# A minibinder for a Luteimonas TfoX/Sxy family protein

The binder covers a surface of strands, loops and a little helix on this Luteimonas TfoX/Sxy family protein, where aromatic side chains lie alongside lysines and arginines. All structures and outcomes here come from computed models of the complex, with nothing measured.

Target: MRTNDNEFLRFVFEQLSALPDLSAADFFGGTGIKAGTAMFAMIMDGTLYFATDEASRQEYVAFGSRRFSYRTKSRLVETKFFEVPAEVLDDRERLAEFAKCAIAVVQATSHARTRGRRKQEG

Starting 90-residue binder: DPPNEPGYEPVYLTLRLPISRFKSEKDMDRYVKFFADQVSGLIFLVPAPAFYEFEAEEIPGGLLQINVTVYTTDADDWRDVLEHLGEKMQ

Each candidate mutates the template, the best binder so far, and is compared with it.

## The helices and the target's aromatic patch

What happens when p.Phe51Met+p.Asp80Tyr+p.Leu85Ile alters strand 2 and helix 2?

Result: The modelled interface deteriorates sharply. Tyr80 still rests on target Thr72 and adds Lys73, while Ile85 stays against target Phe28 and Met51 makes only glancing contact. Binder Glu83 loses its salt bridge to target Lys73. Removing an acid beside this basic loop may be costly, though no mutation is isolated.

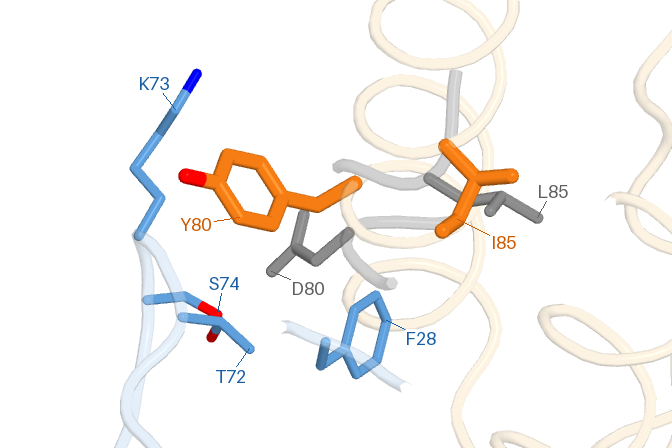
Mutations p.Asp80Tyr+p.Leu85Ile near target Phe28, Thr72 and Lys73, with old side chains gray, new ones orange and target residues blue. Here and below, any dashes link polar atoms that lie close in one sampled model; the text counts only contacts that most of the models share.

How does p.Gln38Ile in helix 1 fare?

Result: Predicted affinity is essentially unchanged, and the template stays. Gln38 hydrogen-bonds to the target backbone at Asp26 and Phe28 and lies against Phe27. Isoleucine cannot make those bonds but contacts both rings, apparently an even trade.

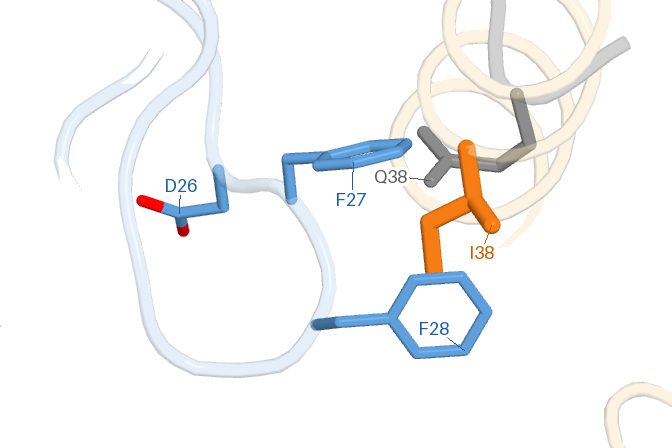
Mutation p.Gln38Ile beside target Asp26, Phe27 and Phe28.

## The end of helix 1 and the neighbouring strand

What does p.Phe44Asp do near the end of helix 1?

Result: It is predicted to boost binding and becomes the template. Phe44 lies against target Ala38, Met39 and Val106. Asp44 keeps the last two and adds hydrogen bonds to target Ser110 and the Met39 backbone, plus a salt bridge to Arg113. The backbones of binder residues 44 and 45 now bond to target Lys80. The smaller side chain may let the chains settle together.

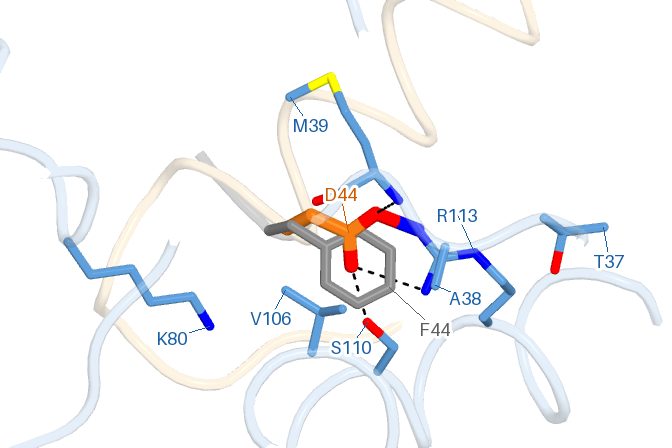
Mutation p.Phe44Asp among target Met39, Lys80, Val106, Ser110 and Arg113.

What follows from the conservative set p.Tyr52Phe+p.Glu58Asp+p.Lys88Arg?

Result: This candidate is expected to be a weaker binder. In strand 2, Tyr52 contacts target Gly116, whereas Phe52 only grazes Thr114; residue 58 has no lasting partner either way. In helix 2, Arg88 stays against target Phe28. Binder Leu45 and Asp80 lose hydrogen bonds to target Lys80 and Ser74 respectively, which may explain the decline.

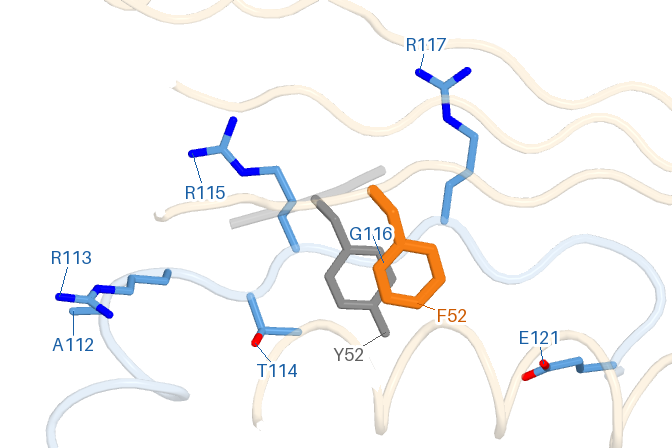
Mutation p.Tyr52Phe near target Thr114 and Gly116.

How does the template respond to p.Leu42Lys+p.Asp44Asn+p.Phe51Tyr+p.Leu85Asn?

Result: Predicted affinity decreases steeply. Asn44 keeps only the backbone bond to target Lys80, and Tyr51 leaves target Ala112. Lys42 and Asn85 still touch target Phe28, but put polar groups where leucines meet an aromatic ring, probably a poor exchange.

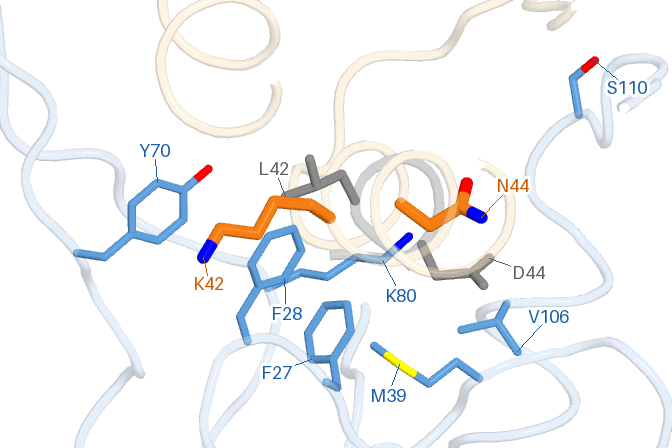
Mutations p.Asp44Asn+p.Leu42Lys with target Phe27, Phe28, Met39 and Lys80.

What is the effect of p.Glu53Ser+p.Phe54Leu+p.Asp80Lys, in strand 2 and helix 2?

Result: The set is predicted to diminish binding. Asp80 hydrogen-bonds to target Ser74 and pairs with Arg75; lysine loses both bonds and brings positive charge beside that arginine. This plausibly outweighs a new backbone bond from Leu54 to target Gln120, which Ser53 merely brushes.

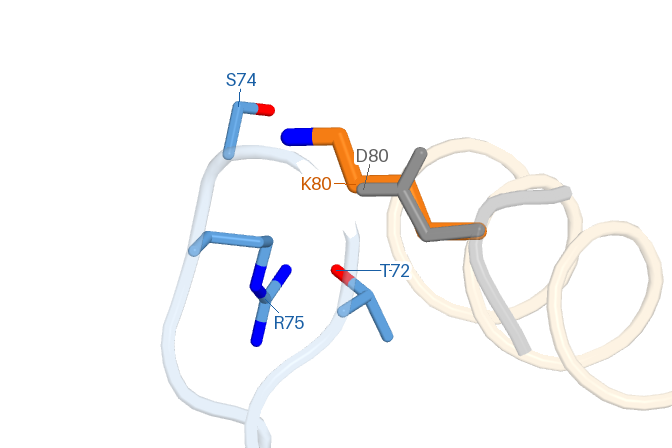
Mutation p.Asp80Lys beside target Ser74 and Arg75.

What comes of p.Gly41Ala+p.Pro47Gly+p.Phe54Lys, spanning helix 1, the following loop and strand 2?

Result: A much weaker binder is expected. Ala41 presses on target Phe27 and Met39, which glycine hardly reaches, while binder Asp37 and Gln38 lose their bonds to target Lys34 and Phe28 respectively. The added methyl may displace the helix. Gly47 also gives up proline's contacts with target Glu78 and Thr79, and Lys54 finds no stable partner.

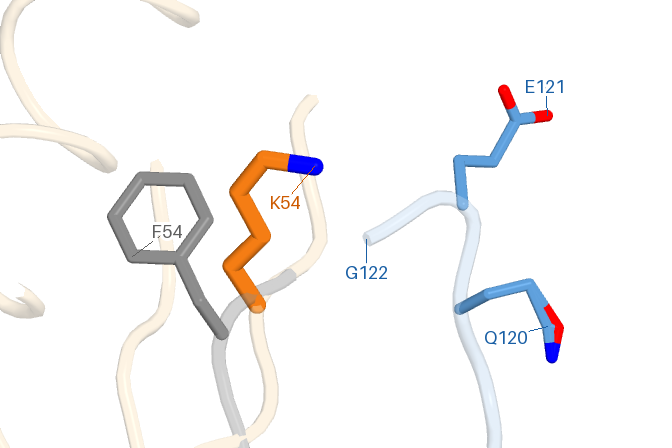
Mutation p.Phe54Lys near target Gln120, Glu121 and Gly122.

How does p.Leu45Glu+p.Phe51Val+p.Val81Arg, touching both helices and strand 2, compare?

Result: It is predicted to be very harmful. Leu45 nestles among target Phe27, Met42, Thr79 and Phe81 and pairs its backbone with Lys80. Glu45 keeps only Thr79 and Phe81, and a charge probably suits this greasy pocket badly. Val51 leaves target Ala112, while Arg81, like valine, scarcely reaches the target.

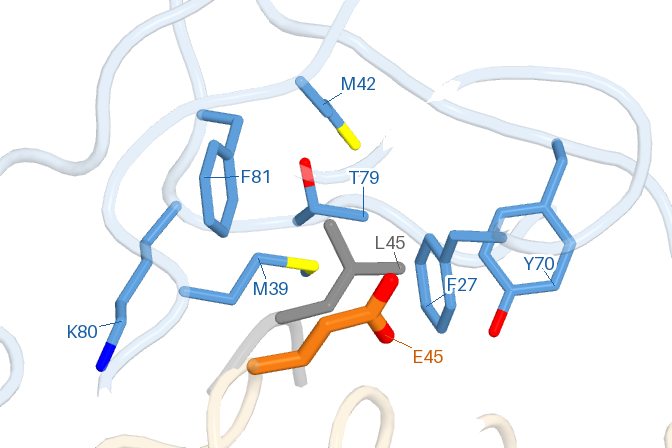
Mutation p.Leu45Glu among target Phe27, Met42, Thr79 and Phe81.

What does p.Glu58Asp in strand 2 do alone?

Result: It is predicted to be harmless, without replacing the template. Neither acid holds a target contact. The earlier decline with this mutation therefore probably involves p.Tyr52Phe or p.Lys88Arg.

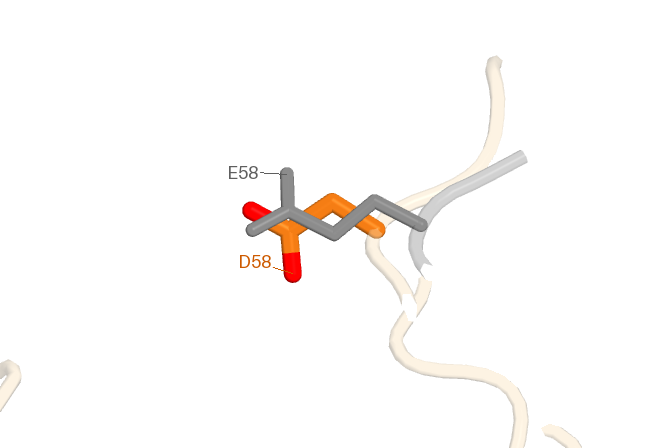
Mutation p.Glu58Asp, with no target residue near enough to draw.

What happens with larger side chains in helix 1, p.Leu42Phe+p.Asp44Gln+p.Leu45Tyr?

Result: The modelled interface deteriorates greatly. Phe42 keeps target Phe27 and Phe28, and Tyr45 keeps leucine's partners while adding Tyr70. Gln44 trades the bonds to target Met39, Ser110 and Arg113 for contacts with Lys80 and Phe81. Crowding is possible, but the contacts do not clearly explain so large a loss.

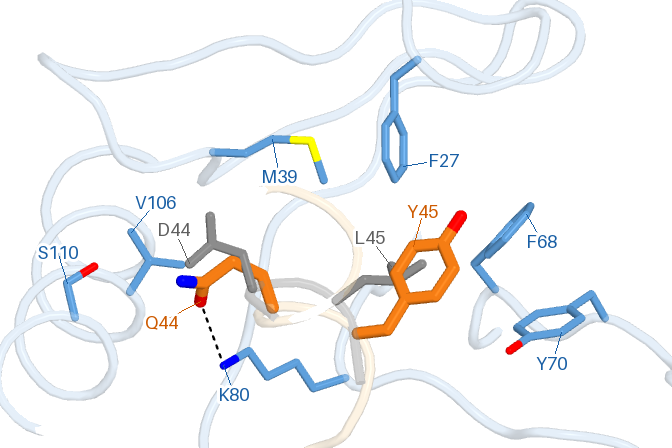
Mutations p.Leu45Tyr+p.Asp44Gln near target Phe27, Tyr70, Lys80 and Val106.

## Both helices and the rim

How does p.Asp44Ile+p.Glu58Asp+p.Asp77Leu, in helix 1, strand 2 and helix 2, fare?

Result: Predicted affinity increases, and all three mutations carry forward. Ile44 gives up aspartate's side-chain bonds but sits against target Phe81 and Val106, retaining the backbone bond to Lys80. Asp77 hardly reaches target Arg75, whereas Leu77 rests on both Arg75 and Val77. With p.Glu58Asp neutral alone, the new hydrophobic contacts are the likely cause, though their shares are unknown.

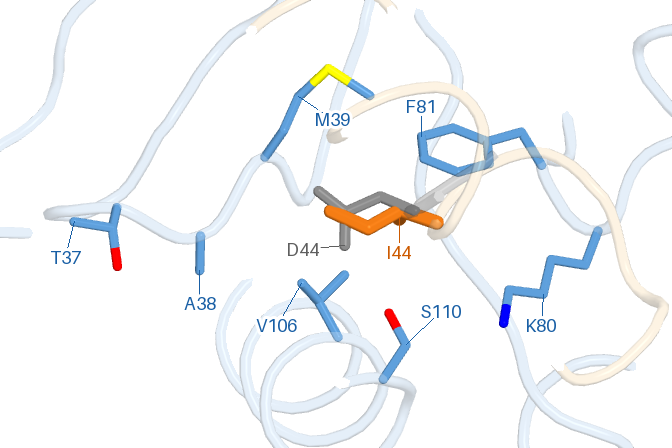
Mutation p.Asp44Ile among target Lys80, Phe81 and Val106.

What does shortening a helix 1 acid with p.Glu25Asp do?

Result: It is predicted to be harmful. Glu25 has no lasting target contact, and Asp25 only skims target Arg118, so contacts offer no explanation. Aspartate's lower helix propensity might matter.

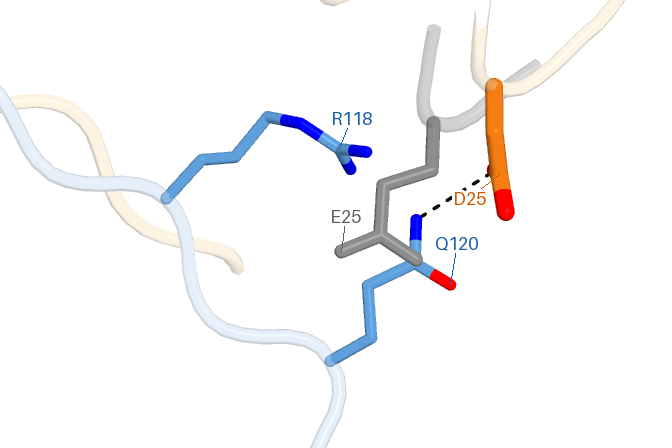
Mutation p.Glu25Asp near target Arg118 and Gln120.

What follows from p.Tyr8Phe+p.Ile43Val+p.His84Asn+p.Lys88Arg, in a loop and both helices?

Result: The modelled interface improves, making this the template. Residues 8 and 43 hold no target contact before or after. His84 touches target Phe28, Tyr70 and Thr72, but Asn84 keeps only Thr72; Arg88 lies against target Phe28 as lysine does. These contacts do not account for the gain, and no single mutation can be credited.

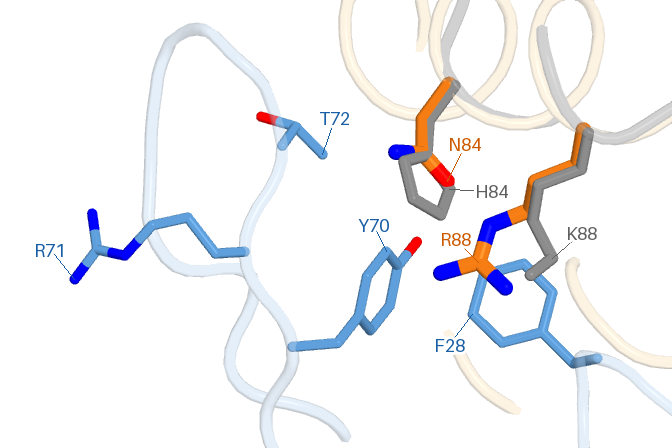
Mutations p.His84Asn+p.Lys88Arg beside target Phe28, Tyr70 and Thr72.

## Strand 2 and the target's basic segments

What is the effect of p.Ala50Met+p.Tyr52Ile+p.Phe54Arg along strand 2?

Result: Predicted affinity decreases. Ile52 preserves tyrosine's contact with target Ala112 and backbone bond to Arg113, and Met50 grazes target His111. Arg54 keeps the backbone bond to target Arg115 and adds bonds to Arg113 and Thr114. However, binder Leu42 loses target Phe27, and extra positive charge may be unwelcome beside these arginines.

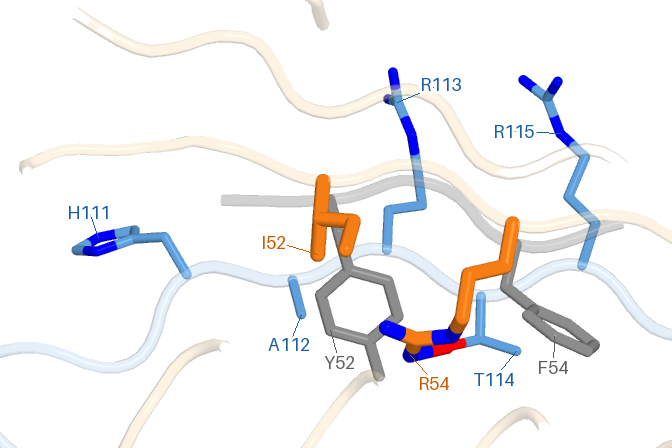
Mutations p.Tyr52Ile+p.Phe54Arg along target Ala112, Arg113, Thr114 and Arg115.

How does p.Val46Leu+p.Pro47Lys+p.Glu53Lys+p.Leu64Gly, in the loop after helix 1 and strands 2 and 3, compare?

Result: It is predicted to diminish binding severely. Leu46 settles on target Tyr70, but the other three positions lose their faint contacts. Backbone bonds vanish from binder Leu45, Tyr52 and Asp76 to target Lys80, Arg113 and Arg75 respectively. Added lysines and a flexible glycine may unsettle the binder's fit.

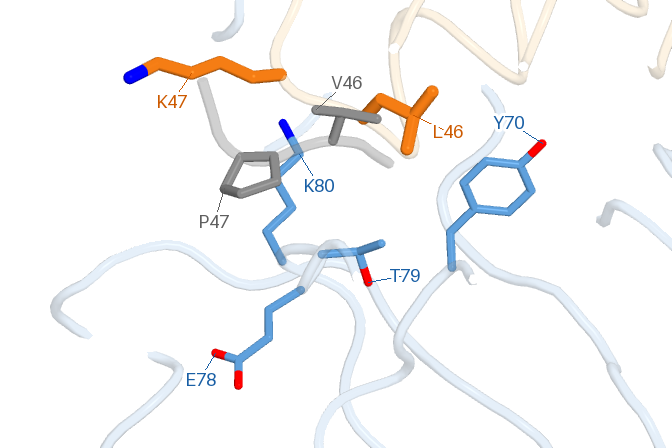
Mutations p.Val46Leu+p.Pro47Lys near target Tyr70, Glu78, Thr79 and Lys80.

What happens when p.Asp58Val+p.Asp76Ser+p.Glu87Arg replaces acids in strand 2 and helix 2?

Result: This candidate is expected to be a far weaker binder. In this template Asp58 forms a salt bridge with target Arg117, and Glu87 with target Lys73; both disappear. Ser76 still hydrogen-bonds to target Arg75, but binder Leu45 loses its backbone bond to target Lys80. Lost charge complementarity is a likely cause.

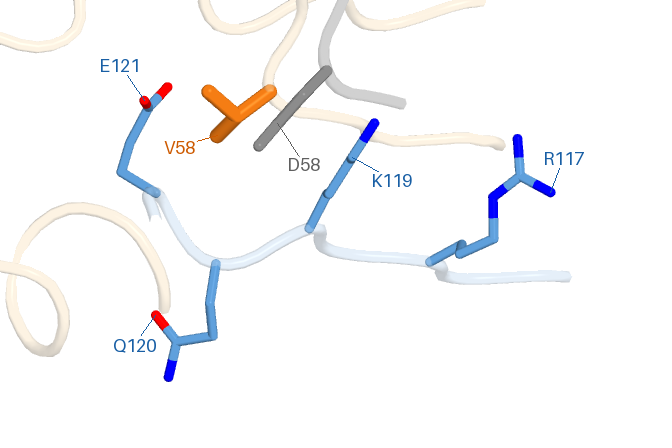
Mutation p.Asp58Val near target Arg117, Lys119 and Gln120.

## What the target wants

The best design carries p.Tyr8Phe+p.Ile43Val+p.Phe44Ile+p.Glu58Asp+p.Asp77Leu+p.His84Asn+p.Lys88Arg. Its interface is modelled with confidence, and it is expected to be a much stronger binder than the start.

Final binder: DPPNEPGFEPVYLTLRLPISRFKSEKDMDRYVKFFADQVSGLVILVPAPAFYEFEAEDIPGGLLQINVTVYTTDADLWRDVLENLGERMQ

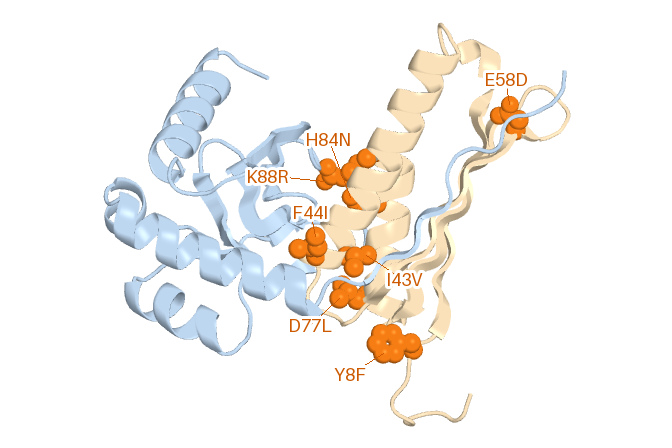
The final complex, with the target pale blue, the binder pale orange and side chains differing from the start as orange spheres.

The predictions favor moderately sized hydrophobic side chains at the centre: binder Leu42 against target Phe27 and Phe28, Leu45 among target Phe27, Met42, Phe68 and Phe81, and Ile44 against target Met39, Phe81 and Val106. Position 44 also accepts aspartate, which outperforms phenylalanine. Binder position 38 takes glutamine or isoleucine, and Leu77 offers a nonpolar partner to target Val77.

Around this centre they favor acids, with binder Asp29 and Asp58 facing target Arg117, Asp80 facing Arg75 and Glu87 facing Lys73. They also favor keeping the backbone bonds from binder residues 45, 52 and 54 to target Lys80, Arg113 and Arg115 respectively.

The models argue against charged or bulkier residues at binder positions 42 and 45, and against positive charge facing the target's basic segments, although these warnings rest on combined mutations. Even away from close contact, shortening binder Glu25 is predicted to be harmful.